The target is AF_1993, an uncharacterized protein from Archaeoglobus fulgidus, or possibly one domain of it. Its site combines a tyrosine-rich helix near the N-terminus with an exposed strand edge and the neighbouring loops.

Target sequence: NYYYEANYDKELVAYDEGVFNDRVHFTSELLGPGTYRIIAGGTGIVEDIEIIDRSGNVVAKHEDTTNLLYGSSNSFVVRVNYAPPNPGEEYEATIEIYRYVEK

The starting design is a minibinder of 93 residues: SKVRITIKIEADSPEEAKKLFEEILKFALELARKLGITVRYRIKIEDGTIEIEIFVEAEDPEVAREFAKKIEQLAREIADQMGVKVEITIEVE

Co-folded model of the target and the binder:
């Protein structure tokens, strides 16, 4: 973990935040090939982080983390799905996506 | 055809685990390029372990299986040379 981070520079490629009271999702621009760190946060529930290929197909769904280290040899889109912690409750949702580049 | 290769690396030091992980990923990307296929990967880094999941989809099932076999062979060979423990699971859909 720490050693991986120390050997690479990170470039912020997407950031967003908002306040909501219903289910919402964030969808990134098309990201190029490479290794990315995807951090979904806030005070709501992060239901999953989906990986979408250039054709619009969901090719992966990650329900077990809000801090995903993921990569591809081709372009892809990230979609993060959020839900309120309780029905109708106001919550904050955040997303940060970094691309790793070798020093 | 879809194949998932899961490699769990348990090494005495983070440096050894990282070295093995980087060699596996470099080889996987190079092989995928040669075969004209797309690979995707997820990396999990926890105290003393690195787990990489490599996902490949190819029209020809033999191509996907050959990819997985070569990745497994490389991972086991380097792990043995380094004295590092690996667990490898290959799942075919």
């Amino acid at each position: 973990n720490y050693y991986y981070e120390a050997n690479y520079d990170k470039e912020l490629v997407a950031y967003d935040e908002g306040v909501f009271n219903d289910r919402v999702h964030f969808t990134s621009e098309l990201l190029g090939p490479g290794t990315y760190r995807i951090i979904a946060g806030g005070t709501g529930i992060v239901e999953d982080i989906e990986i979408i290929d250039r054709s619009g197909n969901v090719v992966a769904k990650h329900e077990d983390t809000t801090n995903l280290l993921y990569g591809s040899s081709n372009s892809f889109v990230v979609r993060v799905n959020y839900a309120p912690p309780n029905p109708g409750e106001e919550y904050e949702a955040t997303i940060e996506i970094y691309r790793y580049v070798e020093k | 055809s879809k194949v998932r290769i899961t490699i769990k690396i348990e090494a005495d030091s983070p440096e050894e685990a990282k070295k093995l992980f980087e060699e596996i990923l470099k080889f996987a990307l190079e092989l995928a390029r040669k075969l004209g296929i797309t690979v995707r990967y997820r990396i999990k880094i926890e105290d003393g372990t690195i787990e990489i999941e490599i996902f490949v989809e190819a029209e020809d099932p033999e191509v996907a299986r050959e990819f997985a076999k070569k990745i497994e062979q490389l991972a086991r060979e380097i792990a043995d040379q380094m004295g590092v423990k690996v667990e490898i699971t290959i799942e075919v859909e």

The binder's second strand and the loop before it run along the target's edge, with backbone hydrogen bonds from binder Val39, Tyr41 and Ile43 to target Ser73, Gly71 and Leu69, respectively. The binder's first helix meets target Tyr3, Tyr4, Asn7 and Tyr8. Each mutant is made from the parent, the best design so far, and judged against it. All structures and effects come from comparing computed models, not from measurement.

The first mutant changes binder Phe21 to Leu and Ile37 to Tyr. Phe21, in the first helix, rests on target Tyr4, while the loop residue Ile37 grazes target Ser73. Predicted binding is about the same, and the parent stays. Leu21 has no lasting contact, and Tyr37 sits as loosely against Ser73 as isoleucine does, which suggests that the ring at position 21 is dispensable.

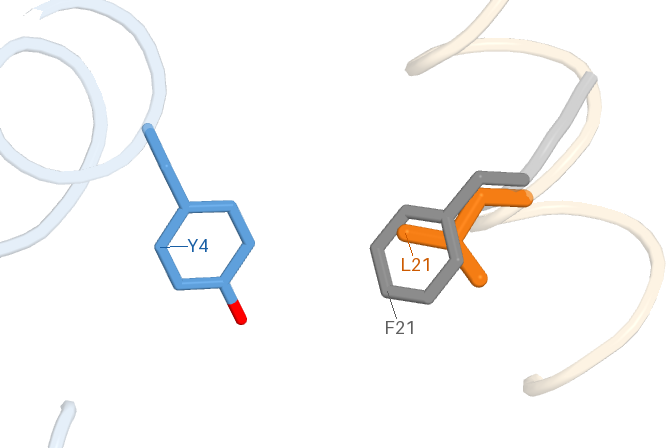
Phe21 to Leu beside target Tyr4, with the old side chain in gray, the new one in orange and the target in blue. Dashes in these pictures mark polar contacts in a single prediction; the discussion ignores those that don't recur across predictions.

Next, Phe21 to Met alone replaces the same ring against target Tyr4. The mutation is predicted to improve binding slightly, and this mutant becomes the parent. Met21 also lies against Tyr4. A flexible, nonpolar chain can suit an aromatic face, but the contacts do not explain the small gain.

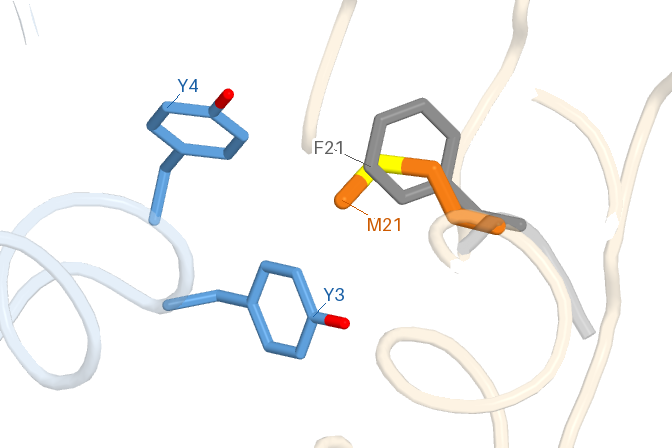
Phe21 to Met, with target Tyr3 and Tyr4.

Met21 to Leu, at that Tyr4 contact, comes with Glu53 to Arg, at a third-strand position off the interface. The pair leaves predicted binding essentially unchanged and is dropped. Here Leu21 keeps the contact with Tyr4, so it seems able to stand in for methionine, while Arg53 finds no partner on the target.

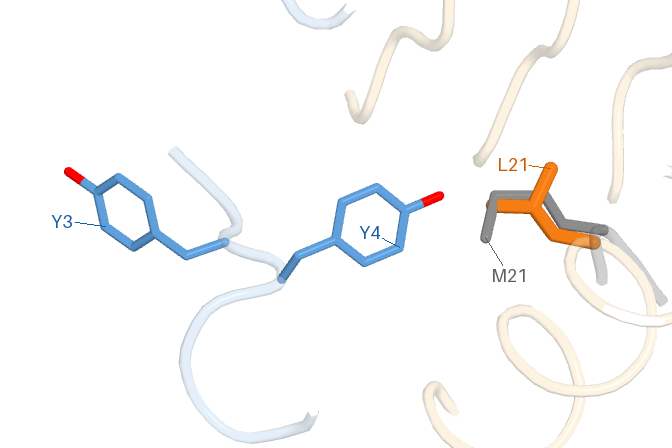
Met21 to Leu near target Tyr3 and Tyr4.

Another mutant combines Ala11 to Gly, Ala17 to Leu and Met21 to Leu. Ala11 lies in a loop clear of the target, Ala17 in the first helix brushes target Tyr3, and Met21 meets Tyr4. Modelled binding is level with the parent, which is kept. Leu21 holds the Tyr4 contact, Gly11 makes none, and Leu17 still only brushes Tyr3, so its extra bulk apparently buries little.

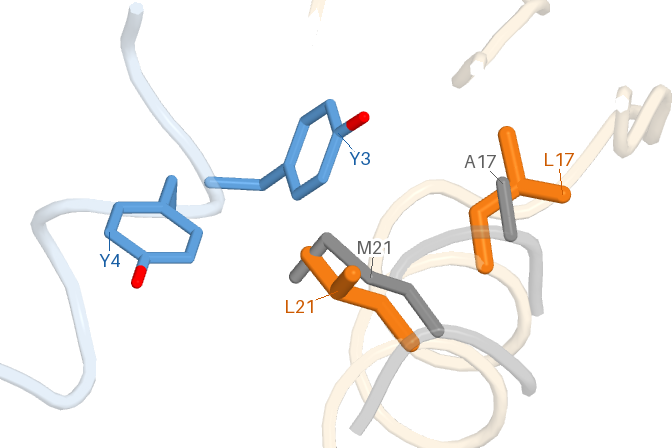
Met21 to Leu and Ala17 to Leu, with target Tyr3 and Tyr4.

Met21 to Leu is then paired with Glu57 to Gln. Met21 touches target Tyr4, whereas Glu57, in the third strand, has no regular partner. No real change in binding is predicted, and neither mutation is retained. Leu21 again meets Tyr4, and Gln57 stays off the interface, where removing a charge probably matters little.

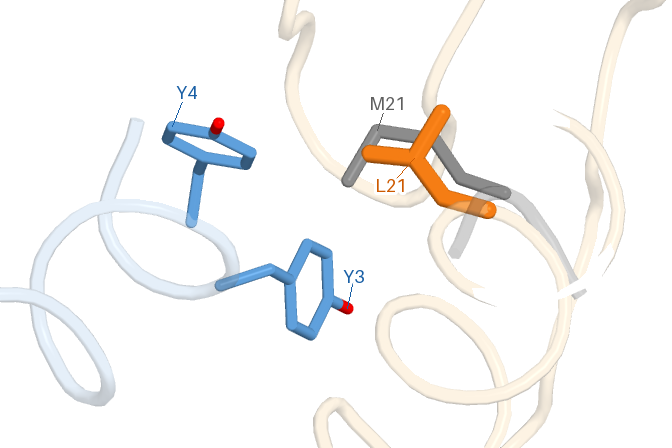
Target Tyr3 and Tyr4 beside the binder's Met21 to Leu mutation.

Within the first helix, Glu15 to Leu joins Met21 to Leu, replacing a glancing contact with target Asn7 and the packing against Tyr4. Computed binding holds steady, so the parent remains. Leu15 now leans on target Tyr3, but Leu21 loses its hold on Tyr4. The two changes may cancel, or both may be minor.

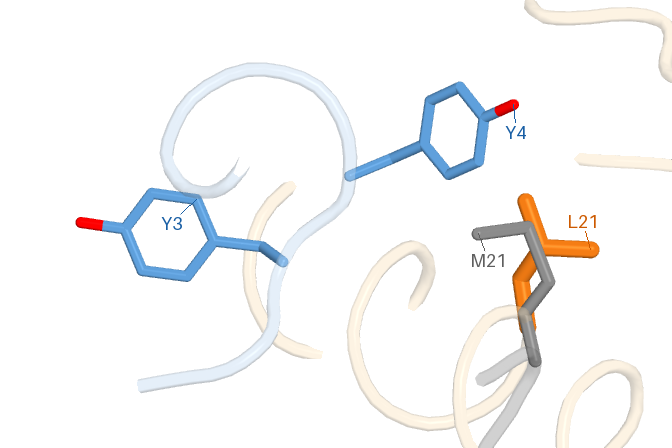
Met21 to Leu, shown with target Tyr3 and Tyr4.

The next mutant carries Met21 to Leu and Leu29 to Tyr. Met21 sits on target Tyr4, and Leu29, farther along the helix, on target Ser73. Together they are predicted to improve binding slightly, and both enter the parent. Leu21 stays on Tyr4, while Tyr29 lies against target Ser72 and Ser73 and hydrogen bonds to the backbone of Gly34 and Ser72. Binder Glu22 also gains packing with target Tyr8. A hydroxyl that reaches exposed backbone is a plausible benefit, although Tyr29 is not tested alone.

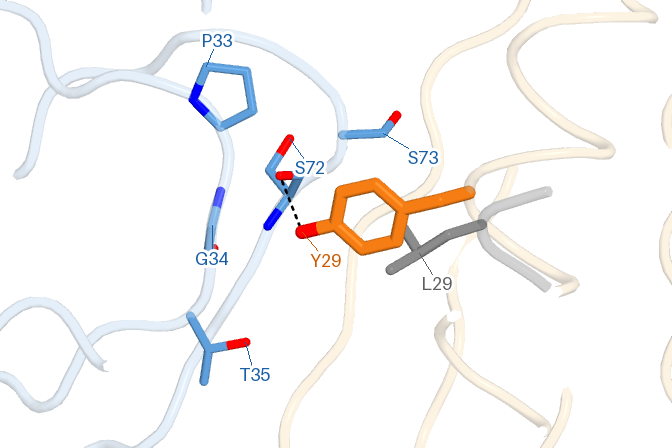
Leu29 to Tyr among target Pro33, Gly34, Thr35, Ser72 and Ser73.

Lys26 to Arg and Tyr29 to Leu follow. Lys26, also in the first helix, makes no steady contact, while Tyr29 holds the bonds to target Gly34 and Ser72. Predicted binding hardly moves, and the parent keeps Lys26 and Tyr29. Arg26 does not engage the target, Leu29 retains only Ser73, and Glu22 loses its packing with Tyr8. Unless arginine compensates indirectly, the tyrosine's hydrogen bonds seem worth little.

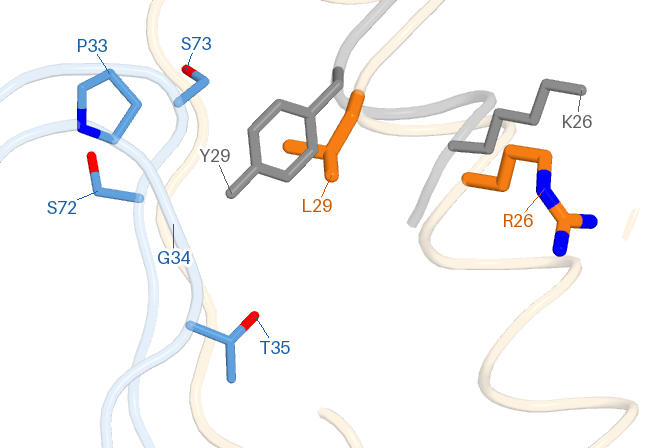
Tyr29 to Leu and Lys26 to Arg, with target Gly34, Ser72, Ser73 and their neighbours.

Lys18 to Phe, Lys26 to Arg and Ile50 to Phe are made together. Lys18, in the first helix, lies across target Tyr3, Asn7 and Tyr8, while neither Lys26 nor third-strand Ile50 has a steady contact. This mutant is predicted to improve binding and becomes the parent. Phe18 keeps the lysine's partners and adds Tyr4. Phe50 reaches Tyr3, as does binder Ile45, while Arg26 stays uninvolved. The new rings probably cover the target's tyrosines better than a charged chain and a shorter aliphatic one, though no single mutation can be credited.

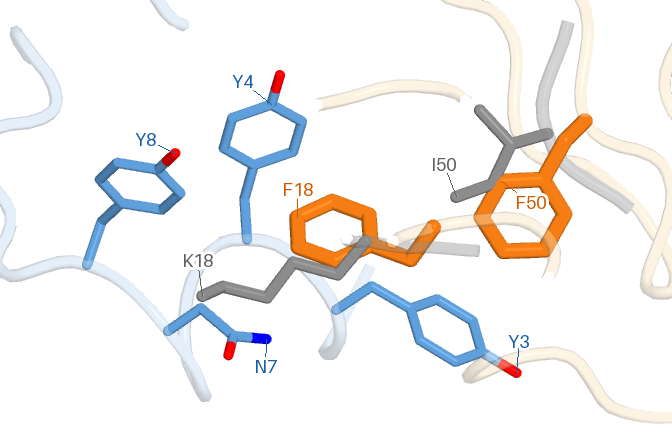
Lys18 to Phe and Ile50 to Phe, with target Tyr3, Tyr4, Asn7 and Tyr8.

Thr38 to Phe alters a binder loop residue that both touches and hydrogen bonds to target Asn74. Binding is predicted to stay much as it is, and Thr38 remains. Phe38 keeps the packing without the hydrogen bond. Nearby, binder Arg40 gains a hydrogen bond to target Tyr70, binder Lys44 forms a salt bridge with target Asp64, and binder Tyr41 slips off target Ser72. The threonine's bond appears either minor or offset by these shifts.

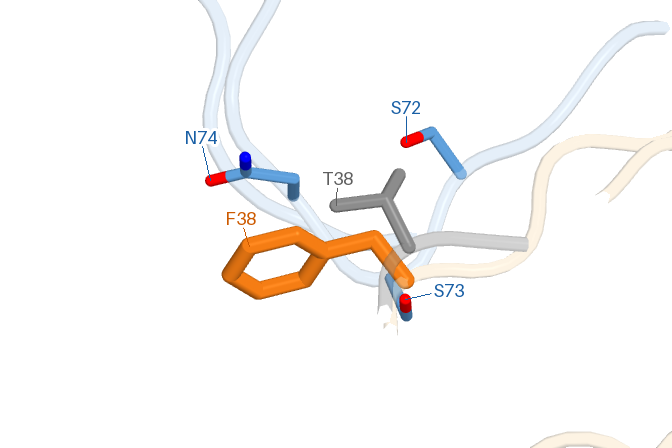
Thr38 to Phe beside target Ser72, Ser73 and Asn74.

Thr38 to Phe is next combined with Val39 to Ile. Thr38 meets target Asn74, and Val39 bonds through its backbone to target Ser73. The predicted effect on binding is negligible, and the parent stands. Phe38 rests on Asn74, Ile39 keeps the Ser73 pairing and adds a backbone bond to Ser72, and binder Phe18 loses target Tyr8. Since position 39 works through its main chain, either branched residue can probably serve.

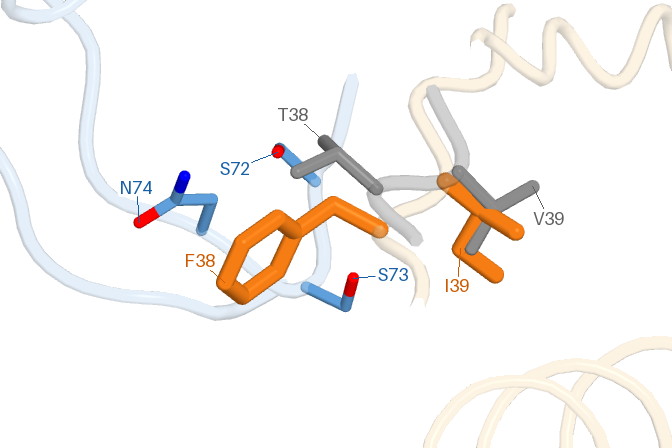
Val39 to Ile and Thr38 to Phe, with target Ser72, Ser73 and Asn74.

Tyr41 to Asp changes a residue of the binder's second strand. Tyr41 pairs with the backbone of target Gly71, hydrogen bonds to Thr35, and lies over Thr35, Gly71 and Ser72. The mutation is predicted to impair binding severely and is discarded. The binder can no longer be placed reliably, so no new contacts can be read. Aspartate removes the ring, favors strands poorly and would put a charge in a covered spot, any of which could undo the pairing.

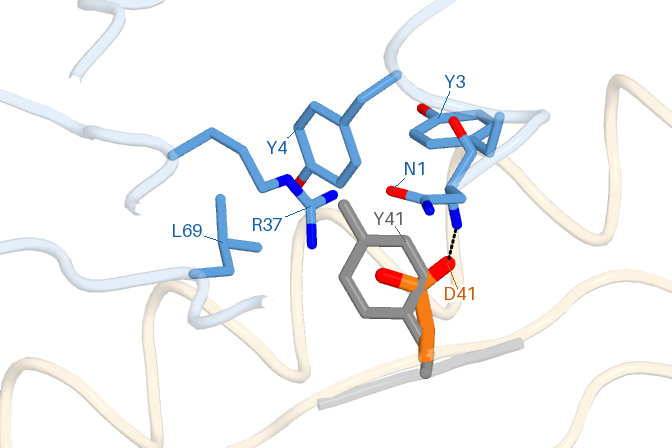
Tyr41 to Asp, with the old binder laid onto the new pose and target Asn1, Tyr3, Tyr4, Arg37 and Leu69 drawn.

Val39 to Ile, at the backbone link to target Ser73, is tried with Arg65 to Glu, which lies off the interface in the second helix. Expected binding is comparable to the parent's, and neither is kept. Ile39 again bonds to Ser72 and Ser73, Phe18 again loses Tyr8, and Glu65 has no target partner. The charge reversal is probably too remote to matter.

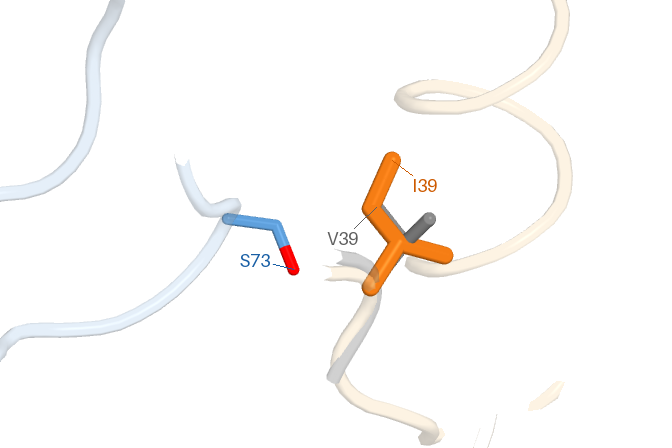
Val39 to Ile next to target Ser73.

Tyr29 to Leu, Thr38 to Phe and Thr49 to Arg make up another mutant. Tyr29 bonds to target Gly34 and Ser72, Thr38 bonds to target Asn74, and third-strand Thr49 has no steady contact. Predicted binding is about equal, leaving the parent in place. Leu29 only skims Ser73, Phe38 rests on Asn74, and Arg49 stays clear. Binder Val39, Arg40 and Tyr41 pick up hydrogen bonds, so the lost ones may be replaced or may simply count for little.

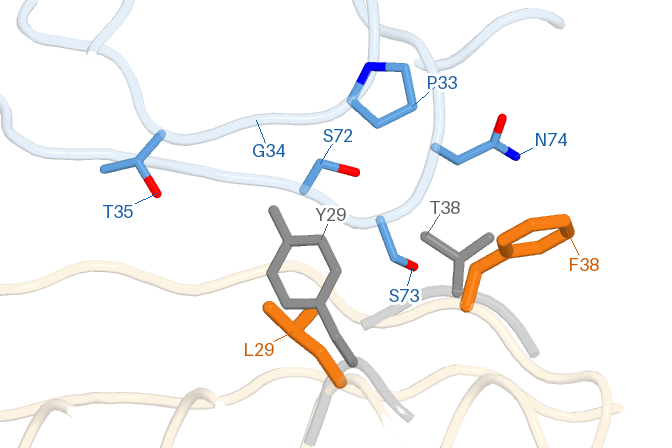
Tyr29 to Leu and Thr38 to Phe, with target Gly34, Ser72, Ser73, Asn74 and their neighbours.

The best design carries Lys18 to Phe, Phe21 to Leu, Lys26 to Arg, Leu29 to Tyr and Ile50 to Phe. Its interface is modelled with confidence, and it is predicted to bind far better than the start.

Final sequence: SKVRITIKIEADSPEEAFKLLEEILRFAYELARKLGITVRYRIKIEDGTFEIEIFVEAEDPEVAREFAKKIEQLAREIADQMGVKVEITIEVE

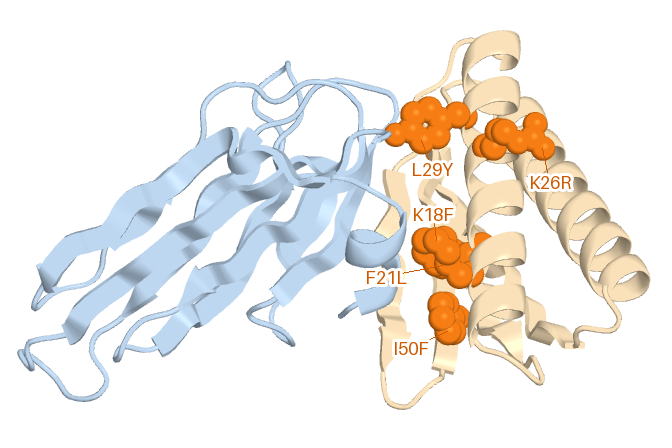
The final complex, with the target in pale blue, the binder in pale orange and the side chains that differ from the start as orange spheres.

The predictions favor a binder that pairs with the target's strand edge through positions 39, 41 and 43. Tyrosine suits position 41, where it covers target Thr35, Gly71 and Ser72, and either valine or isoleucine serves at 39. Alongside, binder Arg40 lies on target Val59 and Tyr70, and binder Arg42 forms a salt bridge with target Asp64, although neither arginine is varied here.

They also favor nonpolar cover for the target's helical tyrosines, with aromatic rings at binder positions 18 and 50, tested only as part of one mutant, and methionine or leucine at 21. Tyrosine at 29 offers at most a slight advantage, and position 38 accepts threonine or phenylalanine. Charge changes away from the interface show no predicted benefit. The change to avoid is trading the ring at position 41 for a short, acidic side chain.